# Edits to a minibinder against methylmalonyl-CoA epimerase

Target, methylmalonyl-CoA epimerase: MITGLDHVAIAVKNLEETVRLYETVLGLKAERIEPFPPQKVKVAIFRLGETKIELISPMSPESTVARFLEKRGEGLHHIAIQVDNLEETLEILKAKGVKLVDEKPRLGVEGVKVAFIHPKSMSGVLVELCQKH

Starting binder, 92 residues in four helices: MSMMYRYYRTLFEEFGVRPSRASRQFLRVYRQYRRIYRRQQRLPPGSPRYEELQEQLDELEEQLVAFGEQIDEEFYEQQGTPDGLKRYYNNN

Folding the sequences together gives this model.
């Protein structure tokens, strides 16, 4: 069952410059800025109530975020939706014929189980399902 | 708690991935990275000392990326599943 919107992720080329831009324009303060080498990304988090904006930038050309930037430029990368039971949700989506990027849970940068729905099944939007903690 | 620590705790505890030589080397380098990163955050961005620490962090990041690639390969082999996002972006 869907329990909320967890975050909106935005791909950017220069994380530090974009953090300063968002802080200046929106009057927000980044809650966390931290490299995450296993996924080859740097992440900055702006908390907005119970949801977040996550700015993500690549640490290497091999990052999937680098591939996104090369093909699409800076912009919305994905939205993340919280679910109360990820494994159960994936089985329900499979039974409905939904195309998945991840058929089994994987580990997300925030240390929770996640799985991505293929954009063909979501009108071109990459959707992350994340296990509610 | 850092995202890195939570990531590895979850990897070991919930996915059952056993620690490897690559994961132990990653964690050693990561601890060194974290110490330097914390010192750097106390300095004005762009100061000479800040930039000296940035050079050290860049070197450690290269090592962390290399070990991270090995850990990713071990994870997907152990889970018996492909890296779905990598496949998606390779095909699109």
């Amino acid at each position: 069952m869907i329990t909320g919107l967890d975050h909106v992720a935005i791909a950017v080329k220069n994380l530090e410059e974009t953090v300063r831009l968002y802080e200046t324009v929106l009057g927000l303060k980044a809650e966390r800025i931290e490299p995450f080498p296993p996924q080859k990304v740097k992440v900055a988090i702006f908390r907005l109530g119970e949801t977040k904006i996550e700015l993500i930038s690549p640490m290497s050309p091999e990052s999937t975020v680098a591939r996104f930037l090369e093909k699409r430029g800076e912009g919305l990368h994905h939205i993340a939706i919280q679910v109360d039971n990820l494994e159960e949700t994936l089985e329900i989506l499979k039974a409905k014929g939904v195309k998945l990027v991840d058929e089994k849970p994987r580990l997300g940068v925030e240390g929770v189980k996640v799985a991505f729905i293929h954009p063909k099944s979501m009108s071109g939007v990459l959707v992350e399902l994340c296990q509610k903690h | 708690m850092s995202m890195m620590y939570r990531y590895y705790r979850t990897l070991f505890e919930e996915f059952g991935v056993r620690p490897s030589r690559a994961s132990r080397q990653f964690l050693r380098v990561y601890r060194q990275y974290r110490r330097i990163y914390r010192r750097q955050q106390r300095l004005p961005p762009g100061s000479p000392r800040y930039e000296e620490l940035q050079e050290q962090l860049d070197e450690l990041e290269e090592q962390l990326v290399a070990f991270g690639e090995q850990i990713d390969e071990e994870f997907y082999e152990q889970q018996g599943t492909p890296d779905g996002l990598k496949r998606y972006y390779n095909n699109n």

The binder's first helix lay against target Phe36, Pro38 and the strand around Leu107, while its second and third helices met the proline-rich stretch from target Pro35 to Lys40. Its fourth helix reached target Val101, His118 and Pro119, as well as the helix carrying Arg67. All structures and binding outcomes here were computed, not measured in an assay.

## Asparagine in place of Phe75, leucine in place of Tyr88

The predicted affinity conferred by these two edits trailed that of the starting design, which was kept. Binder Phe75, in helix 3, had rested against target Arg106, and Tyr88, in helix 4, against target Val101, His118 and Pro119. The candidate could not be placed reliably. Losing either broad aromatic surface could have been responsible.

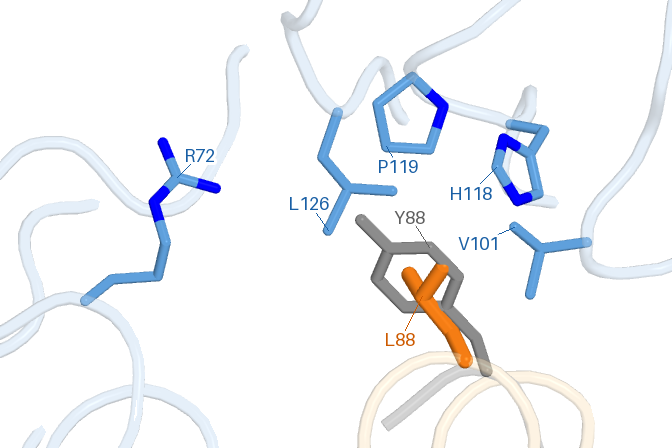
Leucine in place of binder Tyr88 near target Val101, His118 and Pro119, with the old side chain gray, the new one orange and target residues blue. Here and below, any dashes link polar atoms that lie close in one sampled model; the description keeps to bonds found in a majority of the models.

## Aspartate in place of Phe75

Computed affinity after this edit stood below that of the starting design, so Phe75 stayed. Aspartate could in principle pair with target Arg106, but no dependable bound structure emerged. The flat ring may have suited the arginine better than a short, charged side chain did.

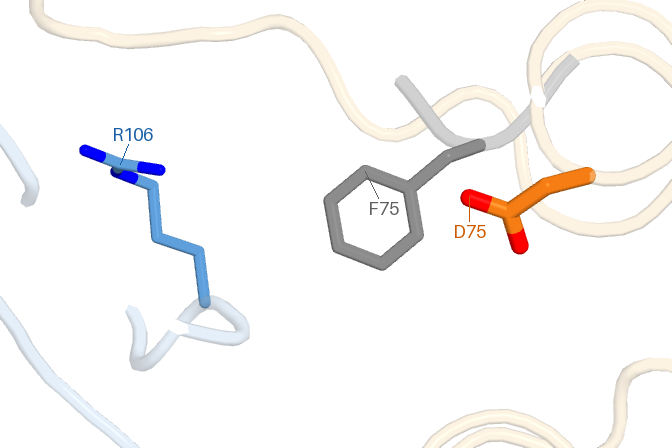
Aspartate in place of binder Phe75, beside target Arg106.

## Histidine in place of Asp72

The modeled complex suggested that this edit, versus the starting design, tightened binding. Binder Asp72, in helix 3, had only grazed target Pro38 and Gln39. Histidine formed a hydrogen bond to the Pro38 backbone, and binder Leu85 gained contact with target Arg106. Histidine's longer reach and ability to donate a hydrogen bond probably helped. This candidate became the best design so far.

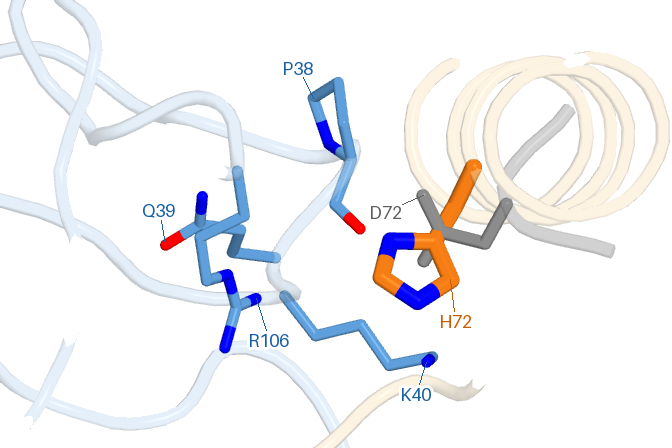
Histidine in place of binder Asp72, with target Pro38, Gln39, Lys40 and Arg106.

## Methionine in place of Leu64, glutamine in place of Tyr88

According to the prediction, these edits made the binder far worse at holding the target, and both were dropped. Binder Leu64, in helix 3, had leaned on target Pro37, while Tyr88 covered the patch around target Val101. The new contacts were uncertain. Methionine is more flexible than leucine and glutamine lacks a ring, so packing could have suffered at either site.

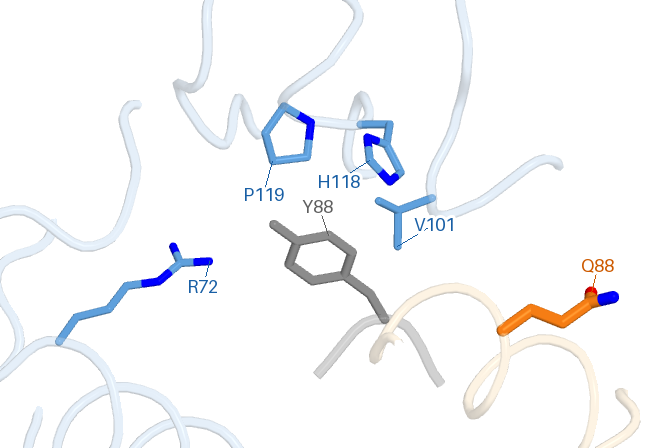
Glutamine in place of binder Tyr88, laid onto the earlier design's pose, near target Val101, His118 and Pro119.

## Arginine in place of Tyr33, serine in place of Asn90

The binder bearing these edits was predicted to engage the target about as tightly as the best design so far, and neither was adopted. In helix 2, Arg33 kept tyrosine's contact with target Pro35 but brought a positive charge near target Lys42. In helix 4, Ser90 used its backbone to hydrogen-bond with target Arg67, asparagine's former partner. Keeping both partners may explain the tie.

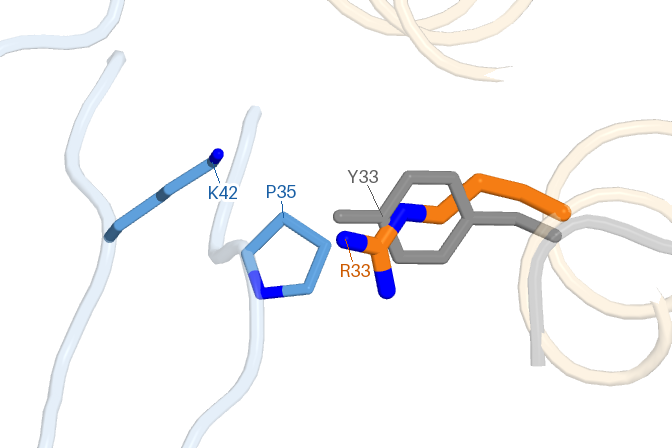
Arginine in place of binder Tyr33, with target Pro35 and Lys42.

## Glutamate in place of Tyr30, alanine in place of Lys86

In comparison to the best design so far, the binder carrying these edits showed a loss of predicted affinity and was set aside. Binder Tyr30, in helix 2, had hydrogen-bonded to target Glu34, whereas Lys86, in helix 4, only brushed target Thr64. No reliable pose was found, but glutamate would be expected to repel Glu34.

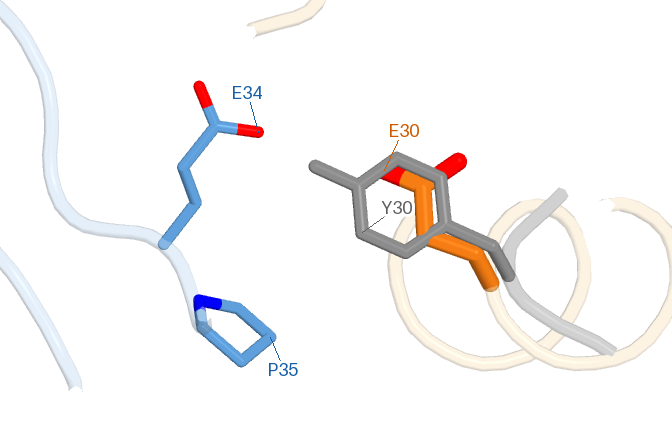
Glutamate in place of binder Tyr30, with target Glu34 and Pro35.

## Glutamine in place of Tyr30, isoleucine in place of Asn90

The computed affinity conferred by this pair trailed far behind that of the best design so far, and neither edit was kept. The original residues had hydrogen-bonded to target Glu34 and Arg67, respectively, and their replacements could not be located with confidence. Glutamine may have lacked tyrosine's reach, and isoleucine's side chain cannot form hydrogen bonds.

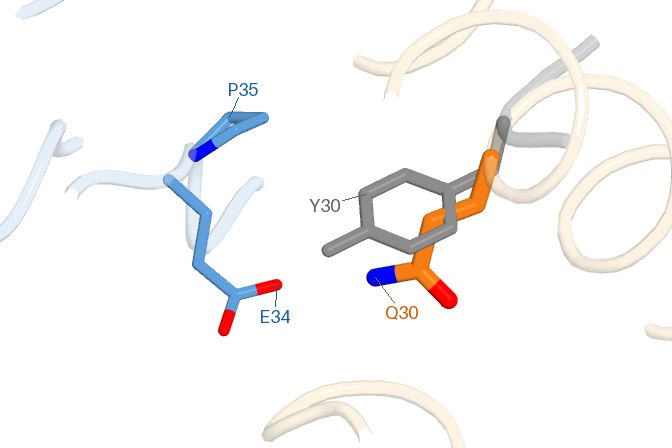
Glutamine in place of binder Tyr30, with target Glu34 and Pro35.

## Valine in place of Thr10

Predicted affinity after this edit stood roughly level with that of the best design so far, which was retained. Valine, shaped much like threonine, preserved the helix 1 contacts with target Leu107 and Gly111 but gave up a hydrogen bond to the Gly111 backbone. Binder Asp83 also lost its salt bridge, and Leu85 its contact, with target Arg106. Shape seemed to matter more than the hydroxyl here.

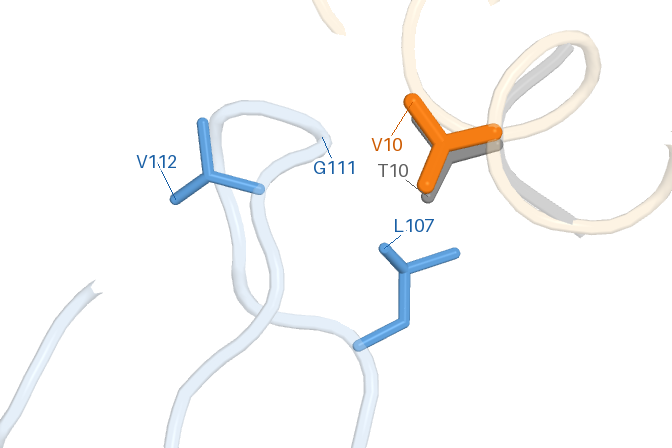
Valine in place of binder Thr10, with target Leu107, Gly111 and Val112.

## Alanine in place of Lys86

The modeled complex suggested that this edit alone left binding essentially unchanged, and it was not carried forward. Alanine, like lysine, scarcely reached target Thr64, while binder Arg6 picked up contact with target Gly111. This pointed to glutamate at binder position 30 as the likelier cause of the earlier paired loss.

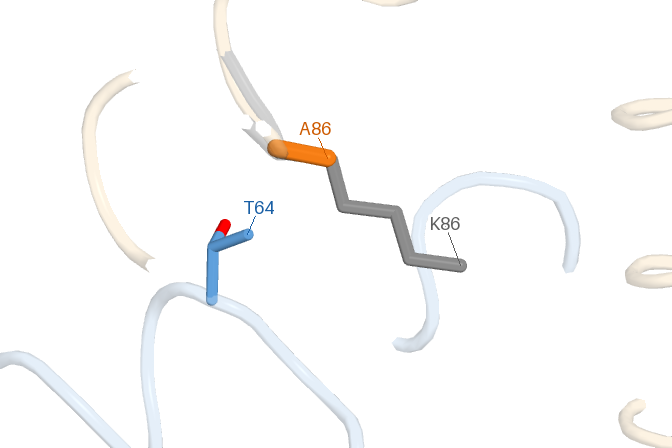
Alanine in place of binder Lys86, beside target Thr64.

## Serine in place of Tyr88

According to the prediction, this edit made the binder much worse at holding the target, so Tyr88 stayed. The candidate had no trustworthy pose. Serine was probably too small and polar to cover target Val101, His118 and Pro119 as the ring had.

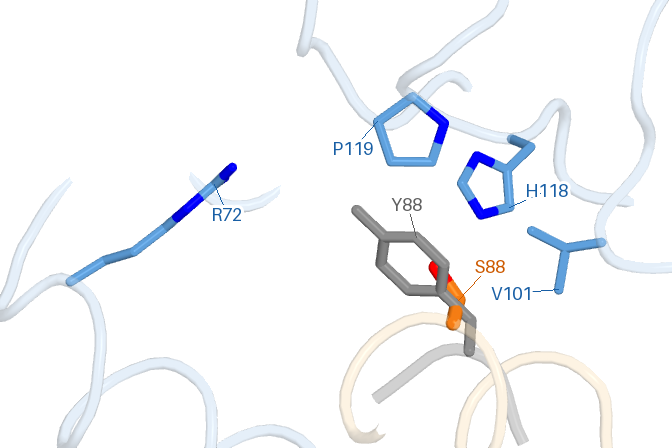
Serine in place of binder Tyr88, near target Val101, His118 and Pro119.

## Leucine in place of Glu14

The binder bearing this edit was predicted to engage the target less tightly than the best design so far, and was discarded. Binder Glu14, in helix 1, had lain against target Lys113 and formed a salt bridge with it. Leucine's contacts were unresolved, but its lack of charge plausibly explained the loss.

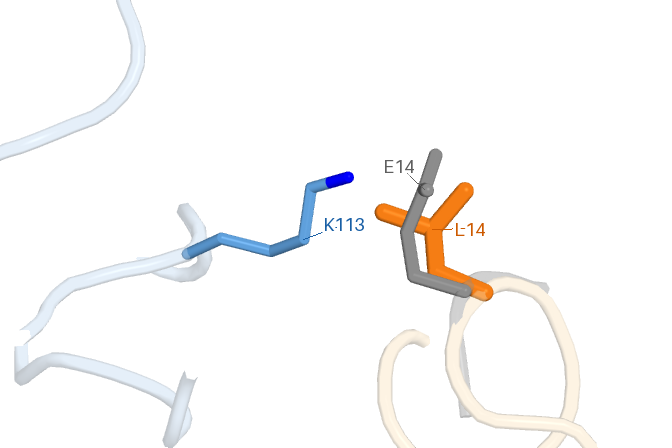
Leucine in place of binder Glu14, beside target Lys113.

## Asparagine in place of Tyr88

Compared with the best design so far, the binder carrying this edit showed a large loss of computed affinity, and tyrosine was again retained. No convincing complex was obtained. As with serine, a short polar side chain seemed unable to replace a ring against target Val101, His118 and Pro119.

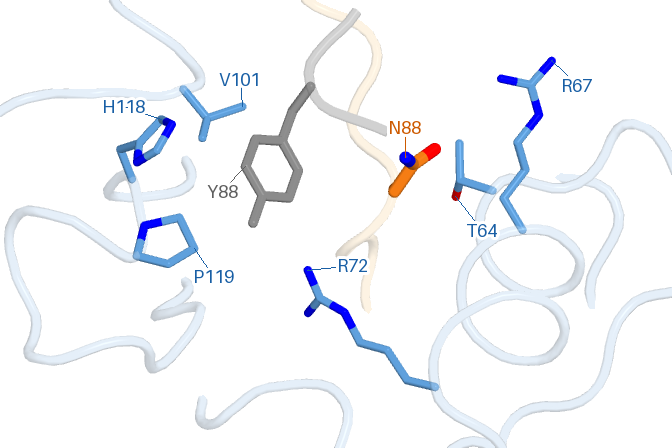
Asparagine in place of binder Tyr88, laid onto the earlier design's pose, near target Val101, His118 and Pro119.

## Tyrosine in place of Leu11

The predicted affinity conferred by this edit far exceeded that of the best design so far, and Tyr11 was carried forward with His72. Both old and new side chains sat against target Leu107. Elsewhere in helix 1, binder Met3 traded target Arg32 for Glu110, and Met4 moved from target Phe36 and Pro38 to Pro35 and Pro37. The larger ring may have reseated the helix, though the contacts did not explain the size of the gain.

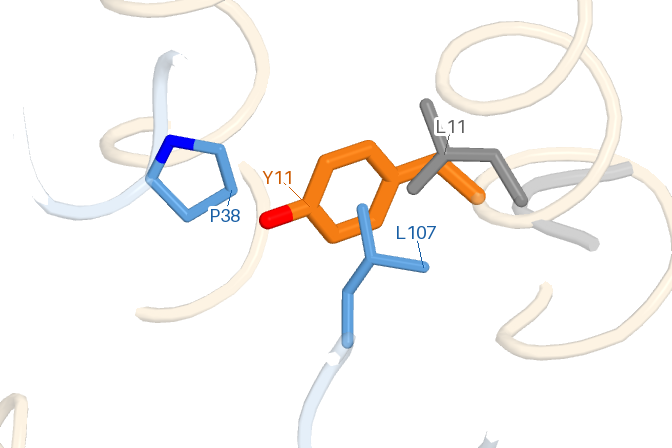
Tyrosine in place of binder Leu11, with target Pro38 and Leu107.

## Leucine in place of Arg9, aspartate in place of Glu14

Computed affinity after these helix 1 edits stood far below that of the best design so far, and both were dropped. Binder Arg9 had made no lasting target contact, and Glu14 by now only skimmed target Lys113. With the candidate's pose uncertain, these sparse contacts left the loss unexplained.

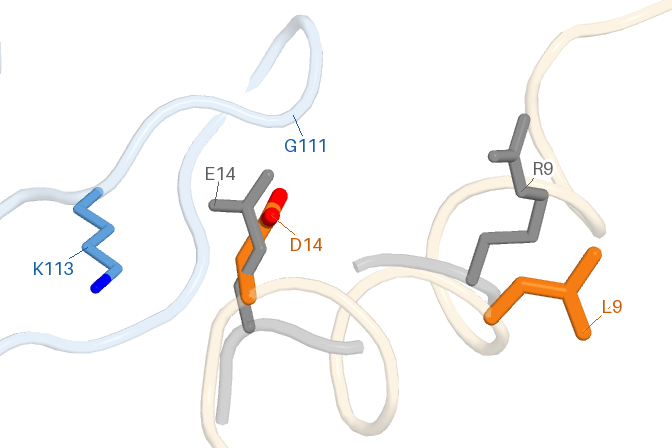
Aspartate in place of binder Glu14 and leucine in place of Arg9, with target Gly111 and Lys113.

## Leucine in place of Arg9, valine in place of Thr10

The modeled complex suggested that these edits, versus the best design so far, greatly loosened binding, and the candidate was rejected. Binder position 9 still had no steady partner, and position 10 still touched target Leu107. Other contacts shifted: binder Tyr7 moved from target Pro37 to Pro38, and binder Glu61 lost a salt bridge to target Arg32. Suspicion fell on Leu9, common to two large losses, although it was never tested alone.

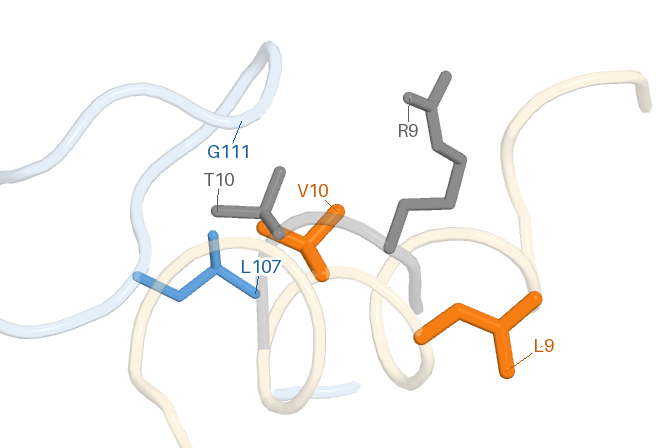
Valine in place of binder Thr10 and leucine in place of Arg9, with target Leu107 and Gly111.

## Tyrosine in place of Phe15, threonine in place of Tyr76

According to the prediction, this pair made the binder far worse at holding the target, and neither edit was kept. Binder Phe15, in helix 1, had nestled among target Pro105, Arg106, Leu107 and Lys113, while Tyr76, in helix 3, hydrogen-bonded to that arginine. The new arrangement was unclear. An added hydroxyl may have crowded the first site, or threonine may have fallen short of the second.

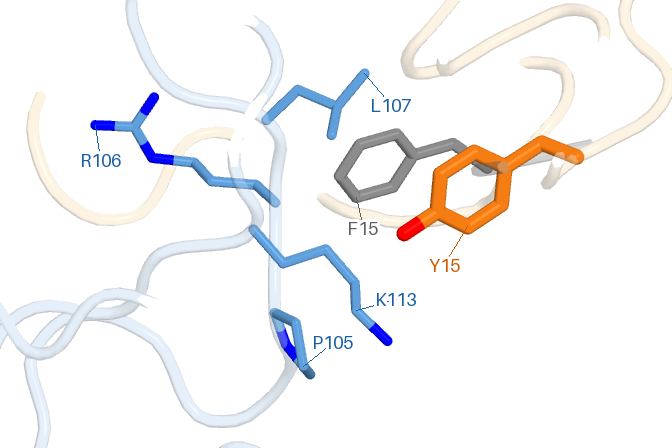
Tyrosine in place of binder Phe15, with target Pro105, Arg106, Leu107 and Lys113.

## Alanine in place of His72

The binder bearing this edit was predicted to engage the target far less tightly than the best design so far, so His72 stayed. Histidine had pressed against target Pro38, which alanine hardly reached. Among other shifts, binder Tyr7 lost contact with target Pro37 and a hydrogen bond to the target Glu110 backbone. Like the original aspartate, alanine appeared too short for this position.

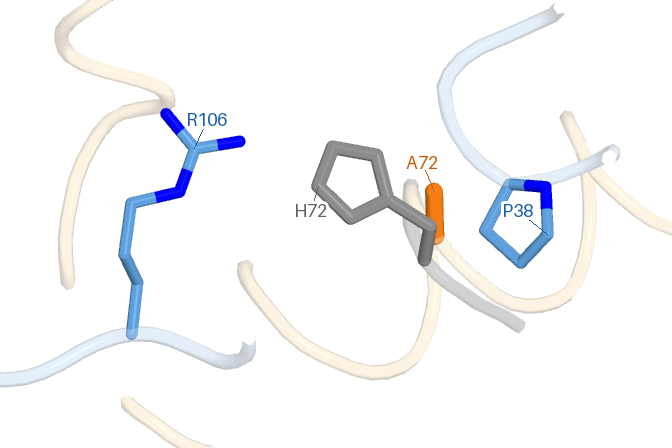
Alanine in place of binder His72, with target Pro38 and Arg106.

## Valine in place of Thr10, alanine in place of Gly68

In comparison to the best design so far, the binder carrying these edits showed a gain in predicted affinity, and both were kept. Val10 touched target Gly111 as well as threonine's partner, Leu107. In helix 3, Ala68 settled against target Pro37, which glycine had only grazed, and binder Val65 joined it. Alanine may have filled a gap and steadied the helix. Valine's earlier neutral result fitted that reading, but it predated Tyr11, and alanine was never tested alone.

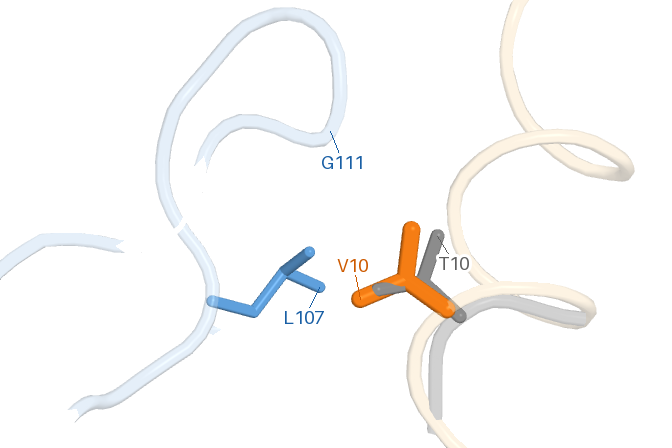
Valine in place of binder Thr10, with target Leu107 and Gly111.

## The resulting design and what the target favored

The best design overall carried Val10, Tyr11, Ala68 and His72. It had a confidently modeled interface and was predicted to bind far better than the start.

Final sequence: MSMMYRYYRVYFEEFGVRPSRASRQFLRVYRQYRRIYRRQQRLPPGSPRYEELQEQLDELEEQLVAFAEQIHEEFYEQQGTPDGLKRYYNNN

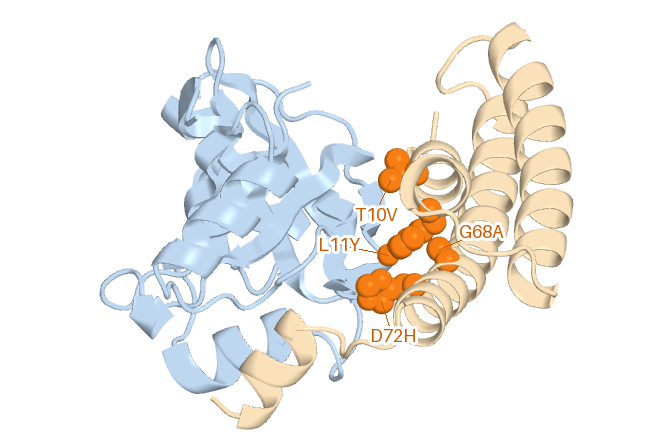
The whole final complex, with the target pale blue, the binder pale orange and the side chains that differ from the start as orange spheres.

The predictions favored rings at three binder positions: tyrosine at 11 against target Leu107, histidine at 72 against target Pro38, and tyrosine at 88 over target Val101, His118 and Pro119. Phenylalanine at 75 was preferred to aspartate, and glutamate at 14, near target Lys113, to leucine. Small nonpolar side chains at 10 and 68 were favored as a pair, facing target Leu107 and Pro37, respectively.

The predictions disfavored short polar residues at binder positions 75 and 88, alanine at 72 and, probably, negative charge at 30 beside target Glu34. They also supported keeping binder Arg9, Phe15 and Tyr76, though that evidence came only from paired edits.